Student: How does a binder grip a site where a strand's exposed backbone needs hydrogen-bond partners, right beside greasy side chains and scattered charges?

Tutor: That is the problem posed by the acetolactate synthase small subunit from Oscillospiraceae. The structures and binding outcomes here are all computed, and none has been measured.

Student: The target sequence is: MELRPVKFDMQGAFLMEQKQTITLVVKNHPGVLLRITGLFTRRGFNIDSLTAFPDEKKEFTTMTITTYGDDATAKQIIRQVNKVQEVVASDLKAGEA

The starting minibinder, with 83 residues, is: SLSPAELEAREARERMELFKAALEASGKLVAEDGTIITLQRDKNGNVEVTDDKGKQLLLASKDYVEIGIQVIMKQFPNVQAAQ

Predicted complex (target, then binder):
Amino acid sequence: MELRPVKFDMQGAFLMEQKQTITLVVKNHPGVLLRITGLFTRRGFNIDSLTAFPDEKKEFTTMTITTYGDDATAKQIIRQVNKVQEVVASDLKAGEA
Amino acid sequence: SLSPAELEAREARERMELFKAALEASGKLVAEDGTIITLQRDKNGNVEVTDDKGKQLLLASKDYVEIGIQVIMKQFPNVQAAQ
């Protein structure tokens, strides 16, 4: 687990960044991948790695995105992702994937 | 003369073309911090981008090449061809 100090909490302790792995299954509609990646970049997260492959029938795409961030921000991203109508499944995992 | 927005758009297109050319040549780009990234296609046309530590930065279906490259371009905004 990789931890990097980012900012202070209300008690003055550092909030630690760590690797966050987000796995999504999305309906394969035009522009959906751009909207998803935009949620990460607008929140100030750099996308560390991306995989994106459609299923055999090209009805769904499985995306895996890794980034560095604290748990609170990662949970906020997953909440925003879940509001996207095309997202049919999502998973958030902290630490190494 | 070009406005700031027009200059940004031209530079973004030039970077996209640099990444695409590197991808088609199975070549390398060097980032500002010295990181070397390798771009290649597999036999099915899928795009793979790796760094010089062997980390897979991108693995995407051929259907997502430009979106995948856009993500990599945001990680490495200033790159140049290696050799």
């Amino acid at each position: 687990m990789e931890l990097r100090p980012v900012k202070f909490d209300m008690q003055g302790a550092f909030l630690m960044e760590q690797k966050q792995t987000i796995t999504l299954v999305v309906k394969n509609h035009p522009g959906v991948l751009l909207r998803i990646t935009g949620l990460f970049t607008r929140r100030g997260f750099n996308i560390d790695s991306l995989t994106a492959f459609p299923d055999e029938k090209k009805e769904f795409t499985t995306m895996t995105i890794t980034t560095y961030g604290d748990d609170a921000t990662a949970k906020q991203i997953i909440r925003q992702v879940n509001k996207v109508q095309e997202v049919v499944a999502s998973d958030l995992k902290a630490g190494e994937a | 003369s070009l406005s700031p927005a027009e200059l940004e758009a031209r530079e973004a297109r030039e970077r996209m073309e640099l990444f695409k050319a590197a991808l088609e040549a199975s070549g390398k780009l060097v980032a500002e911090d010295g990181t070397i990234i390798t771009l290649q296609r597999d036999k099915n046309g899928n795009v793979e981008v790796t760094d010089d530590k062997g980390k897979q930065l991108l693995l995407a279906s051929k259907d997502y090449v430009e979106i995948g490259i856009q993500v990599i371009m945001k990680q490495f905004p200033n790159v140049q061809a290696a050799q």

How do they meet?

Tutor: Binder L57, L59 and S61 pair backbone to backbone with target L50 and A52. The binder's second helix lies against target L33, T37 and T41, while binder K55 and D63 form salt bridges with target D48 and K58, respectively.

Student: Is the mutant with L57->M, S61->G and D63->E going to bind worse?

Tutor: Yes, far worse by prediction. No reliable pose emerges. Glycine may loosen the end of the pairing strand, but the three substitutions cannot be separated.

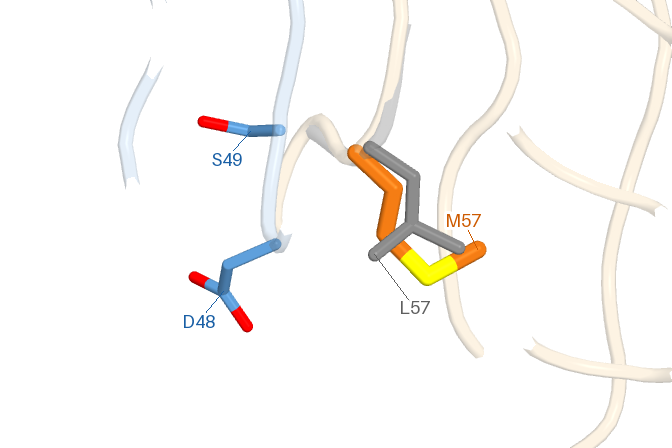
L57->M overlaid on the earlier pose near target D48 and S49, with the old side chain gray, the new one orange and target residues blue. Dashes in these pictures mark polar contacts in a single prediction; the text goes by what most predictions agree on, which may be fewer bonds.

Student: Can L59->H with Q70->E out-bind the running best?

Tutor: Yes, it is predicted to, and both carry forward. Histidine keeps the backbone bonds to target L50 and A52 and the packing against F53. Position 70 still only grazes target L34, and binder Y64 loses contact with target F53, so the contacts leave the gain unexplained.

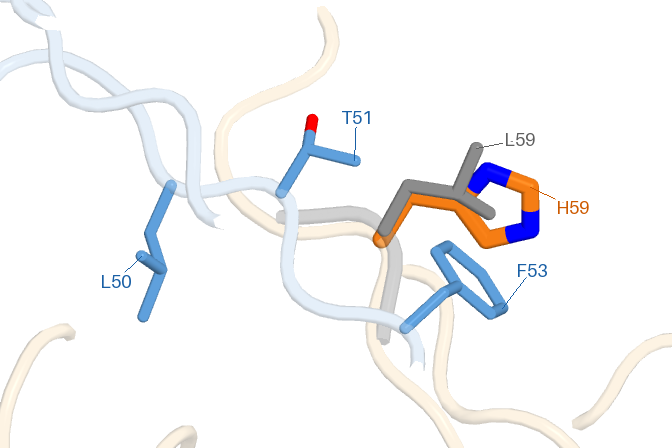
L59->H beside target L50, T51 and F53.

Student: What would you expect Y64->L to do to binding?

Tutor: Probably weaken it. This loop tyrosine hydrogen-bonds to target N28 and T61 and rests against L33, A52, P54 and T61. Leucine keeps only L33 and A52. Losing the hydroxyl and the ring's reach plausibly costs something in this setting.

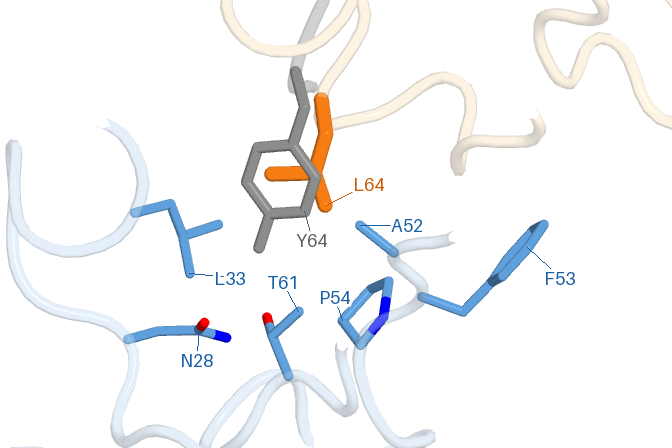
Y64->L among target N28, L33, A52, P54 and T61.

Student: Would H59->L, K74->F and Q75->L bind better or worse than the running best?

Tutor: Far worse, in the prediction. The strand pairing survives, F74 meets target T41 as lysine does, and L75 settles against target I47, which binder V71 lets go. These modest shifts hardly explain the drop, though H59->L does undo part of the earlier winning pair.

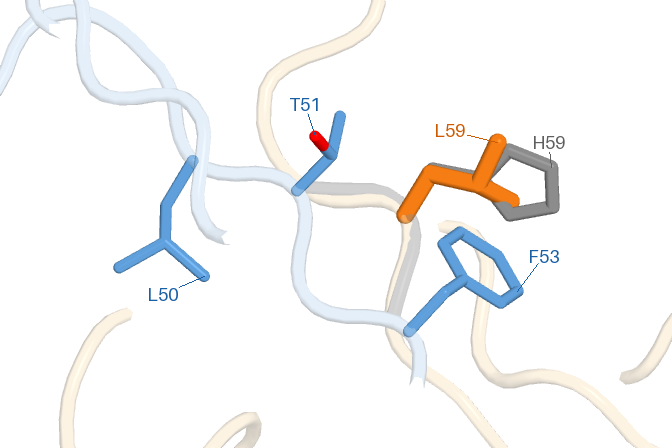
H59->L beside target L50, T51 and F53.

Student: Do S61->R, E70->A and K74->Q give better affinity?

Tutor: No, much poorer predicted affinity. The binder adopts another pose. Position 61 leaves target A52, F53 and P54 to hydrogen-bond with the backbone of N82, V84, V87 and V88, while positions 70 and 74 hold nothing steadily. Arginine may be too bulky for serine's place, but it is not tested alone.

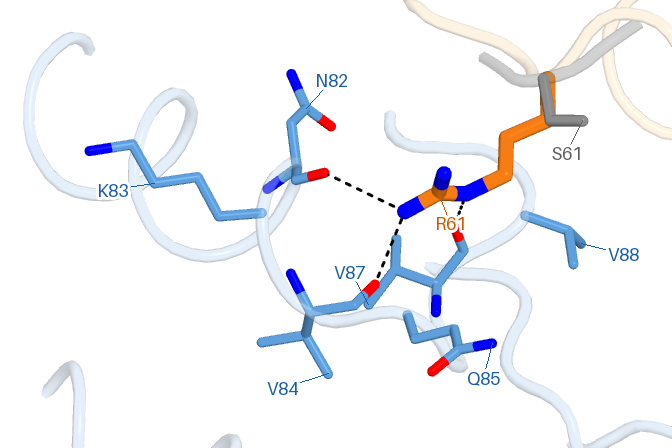
S61->R near target N82, V84, V87 and V88, with the old binder overlaid on the new pose.

Student: Is H59->Y an improvement or a regression?

Tutor: A large predicted regression. Position 59 gives up target L50, A52 and F53, instead pairing with S90 and touching N82 in a different pose. Tyrosine has the same backbone groups to offer, so why it moves the binder is unclear.

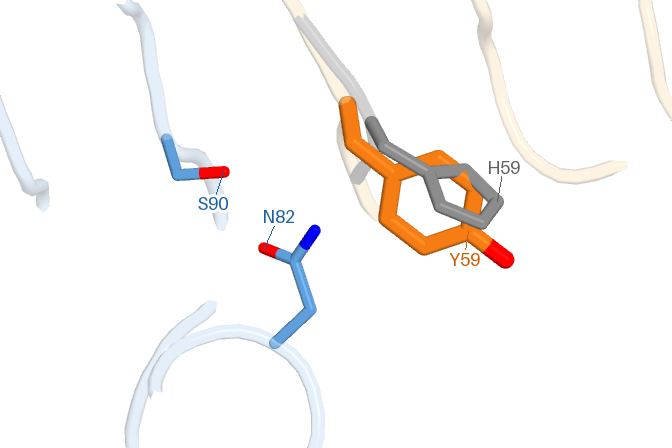
H59->Y near target N82 and S90, with the old binder overlaid on the new pose.

Student: Is the I67->F mutant going to bind worse?

Tutor: No, it is expected to bind better, and it becomes the running best. From the second helix, isoleucine reaches only target L33. Phenylalanine reaches L33, L34, T37, L50 and M63, so its ring probably fills a largely hydrophobic hollow between the target's helix and sheet.

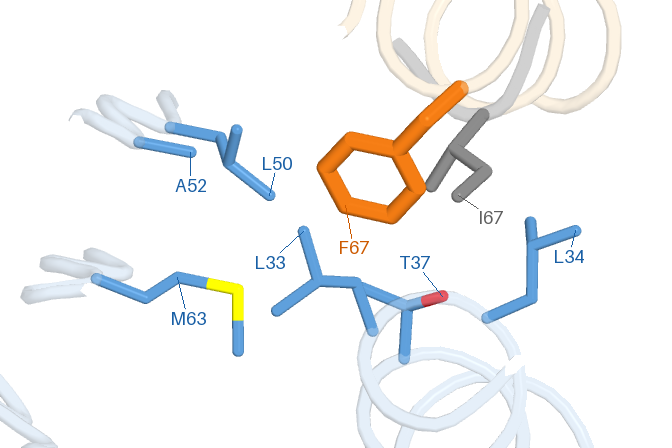
I67->F among target L33, L34, T37, L50 and M63.

Student: Can L57->Q, L58->F and V71->M out-bind the running best?

Tutor: No, the prediction falls far short. All three original residues engage target L50. In the changed pose, Q57 pairs with target L92, F58 meets A89 and D91, and M71 meets V25 and A89. Larger side chains may crowd the fit around L50.

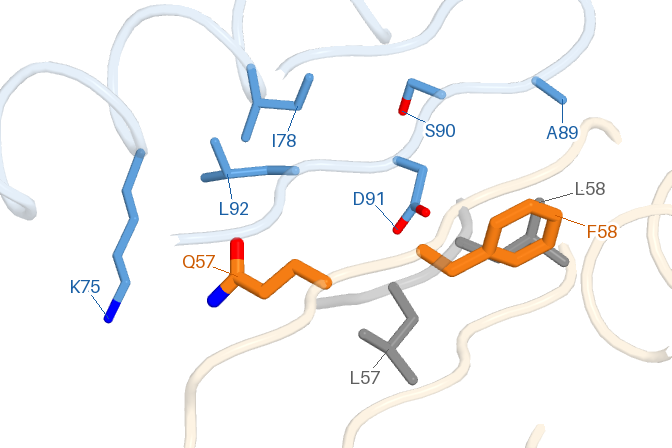
L57->Q and L58->F near target A89, D91 and L92, with the old binder overlaid on the new pose.

Student: What should K55->Q, D63->Q and Q75->E do to binding?

Tutor: Probably weaken it. Both salt bridges vanish: Q55 only brushes target D48, and Q63 lies against target P54 instead of bridging to K58. E75 keeps the hydrogen bond to target I47's backbone. The lost charge pairs are the likeliest cause.

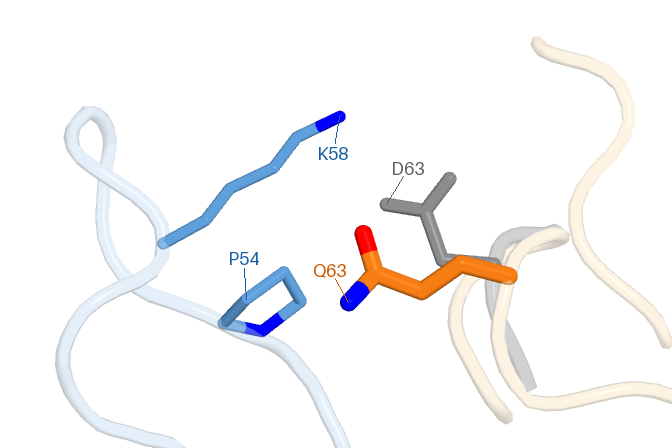
D63->Q beside target P54 and K58.

Student: Would A60->E with D63->E bind better or worse?

Tutor: Far worse, as modelled. Yet E63 keeps the bridge to target K58, and E60, like alanine, scarcely reaches target A52 and F53. The contacts offer no explanation, though a new charge may sit poorly on the pairing strand.

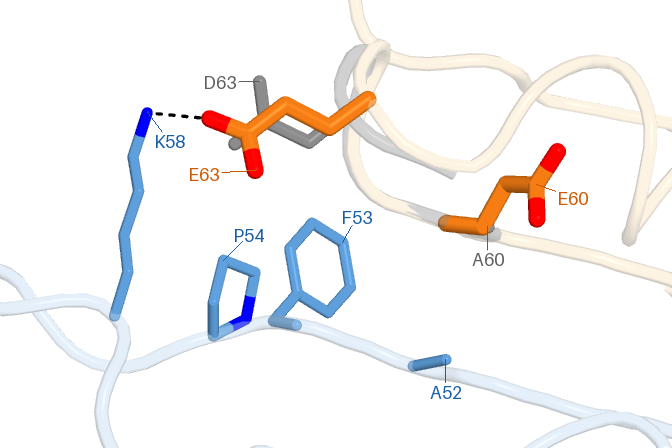
A60->E and D63->E near target A52, F53, P54 and K58.

Student: Do L58->I, D63->Y and V71->I improve affinity?

Tutor: No, computed affinity is much poorer, with no dependable pose. Tyrosine cannot form a salt bridge with target K58, and both isoleucines alter shapes that fit against target L50. Either could matter.

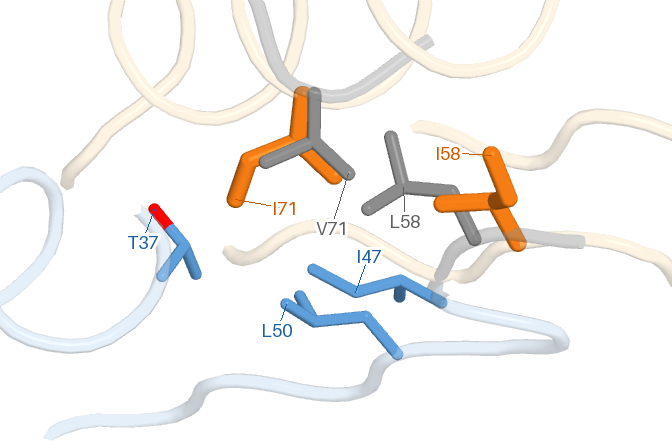
V71->I and L58->I overlaid on the earlier pose near target T37, I47 and L50.

Student: Is the mutant with E24->A, A60->G and Y64->L an improvement or a regression?

Tutor: A large predicted regression, again without a trustworthy pose. Binder E24, in the first helix, has no lasting target contact to lose. Leucine removes the hydroxyl that bonds to target N28 and T61, and glycine may destabilize the strand, but blame cannot be assigned.

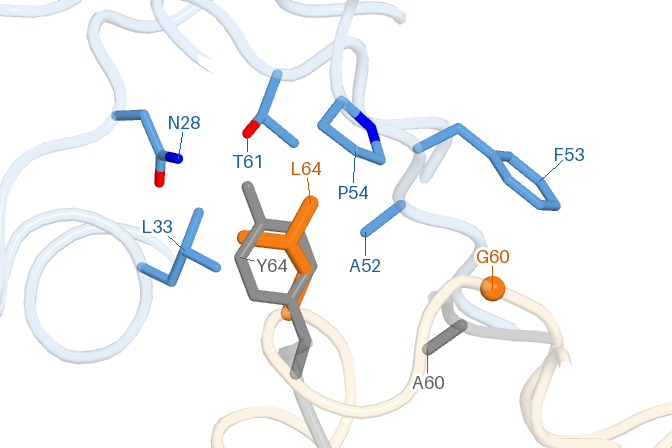
Y64->L and A60->G, with target N28, L33, A52, F53, P54 and T61.

Student: Is the mutant with H59->Y, Y64->L and K74->A going to bind worse?

Tutor: No, better by prediction, and all three carry forward. Y59 retains the pairing with target L50 and A52 and the contact with F53. L64 keeps only target L33 and A52, and A74 gives up a faint touch on target T41.

Student: But the first two each lose on their own.

Tutor: They do, in a binder without F67. Perhaps that ring anchors the pose well enough to make Y64 dispensable, or the three substitutions cooperate. The contacts do not settle it.

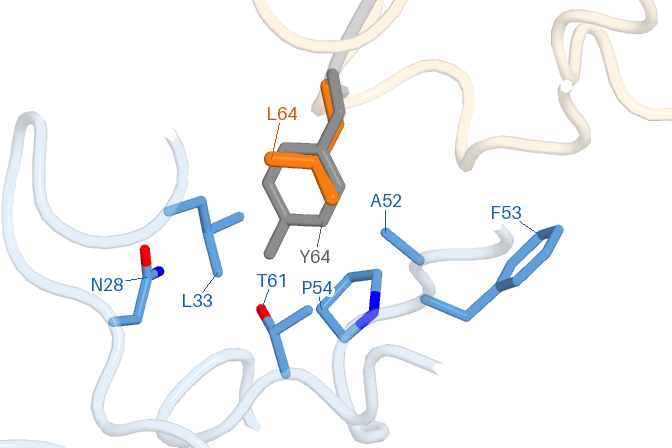
Y64->L among target N28, L33, A52, F53, P54 and T61.

Student: Can K55->H with L64->K out-bind the running best?

Tutor: No, it is predicted to fall far short, and no convincing pose forms. Mostly neutral histidine is a poor partner for target D48, and lysine would bring charge to nonpolar target L33 and A52. Both are plausible causes.

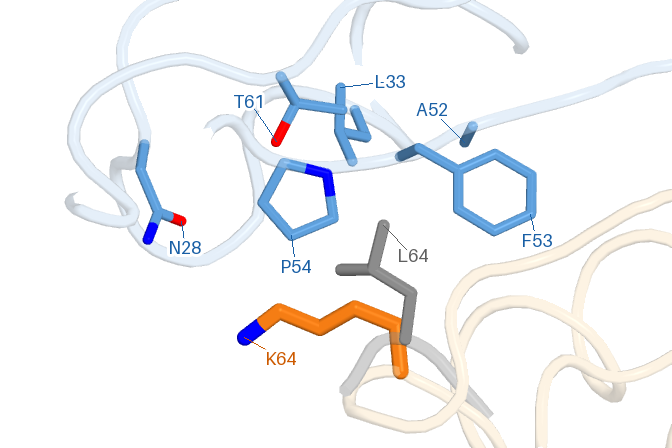
L64->K overlaid on the earlier pose near target L33 and A52.

Student: What do you expect from K55->Q with L58->M?

Tutor: Probably much weaker binding. Q55 swaps the salt bridge with target D48 for a hydrogen bond to its backbone, and M58 only skims target L50, where leucine sits firmly. Both losses may contribute.

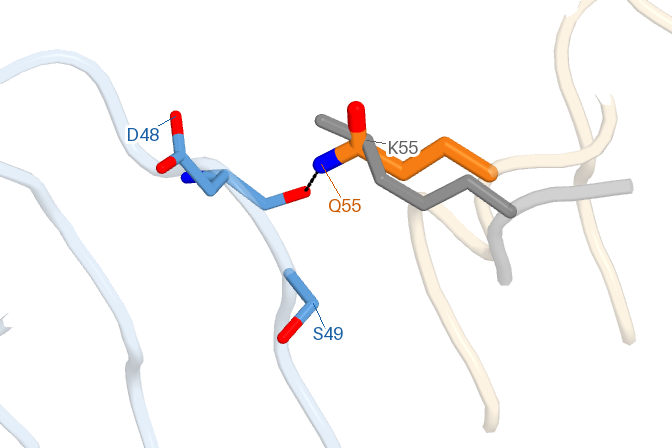
K55->Q beside target D48 and S49.

Student: Would D63->E, F67->Y and Q75->K bind better or worse?

Tutor: Far worse, computationally, with no credible pose. Tyrosine would push a hydroxyl into the hollow around target L33, L50 and M63, where it may lack a partner, though the other two substitutions could contribute.

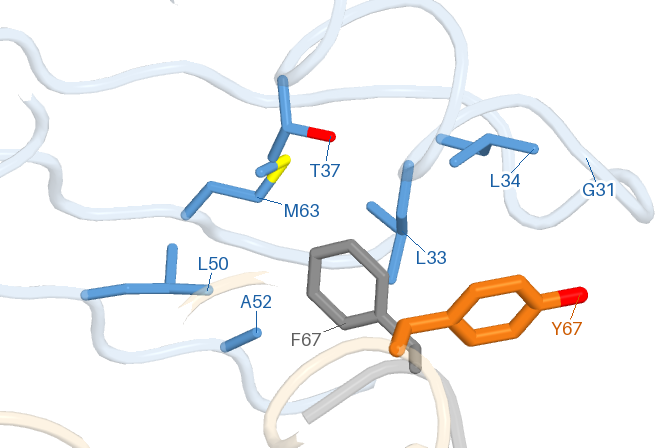
F67->Y overlaid on the earlier pose among target L33, L34, T37, L50 and M63.

Student: Do D63->E and Q75->K alone give better affinity?

Tutor: No, about equal predicted affinity, so the running best stands. E63 preserves the bridge to target K58, and K75 hydrogen-bonds to the backbone of target I47, which glutamine only grazes. Since this pair is tolerated, the previous mutant's collapse points to F67->Y.

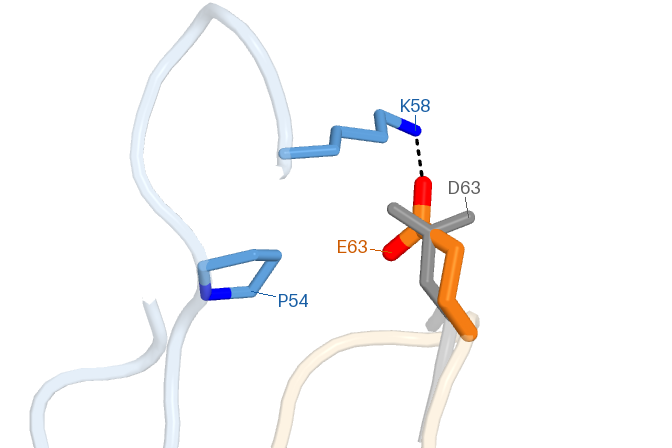
D63->E beside target P54 and K58.

Student: Which design is best overall?

Tutor: The one carrying L59->Y, Y64->L, I67->F, Q70->E and K74->A. It has a confidently modelled interface and is predicted to bind far better than the start: SLSPAELEAREARERMELFKAALEASGKLVAEDGTIITLQRDKNGNVEVTDDKGKQLLYASKDLVEFGIEVIMAQFPNVQAAQ

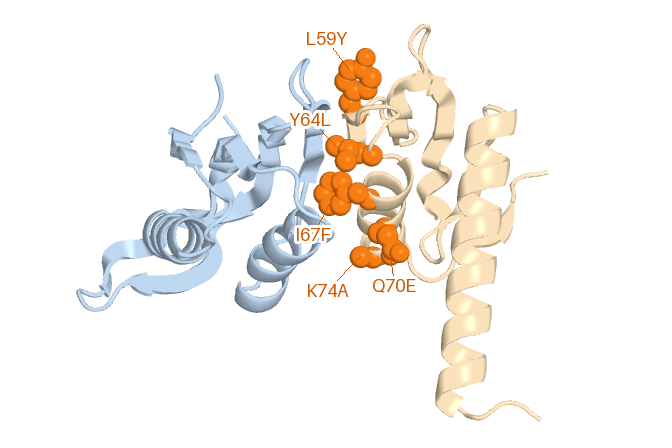
The final complex, with the target pale blue, the binder pale orange and side chains that differ from the start as orange spheres.

Student: So what does this target want?

Tutor: The predictions favor a strand that pairs with target L50 and A52 through binder positions 57, 59 and 61, with phenylalanine at 67 filling the neighboring hollow. They favor keeping binder L58 and V71 against target L50, lysine at 55 for target D48, and an acid at 63 for target K58, although that evidence comes from combined substitutions.

Binder positions 59 and 64 depend on context. Histidine or tyrosine at 59 can lie against target F53, and tyrosine or leucine at 64 can cover target L33 and A52, but Y59 and L64 win only together, alongside F67 and A74.

The clearest thing to avoid is a hydroxyl on the ring at 67. More tentatively, the predictions disfavor losing either salt bridge, putting charge at 64, and replacing binder A60 or S61 with glycine or a long charged side chain.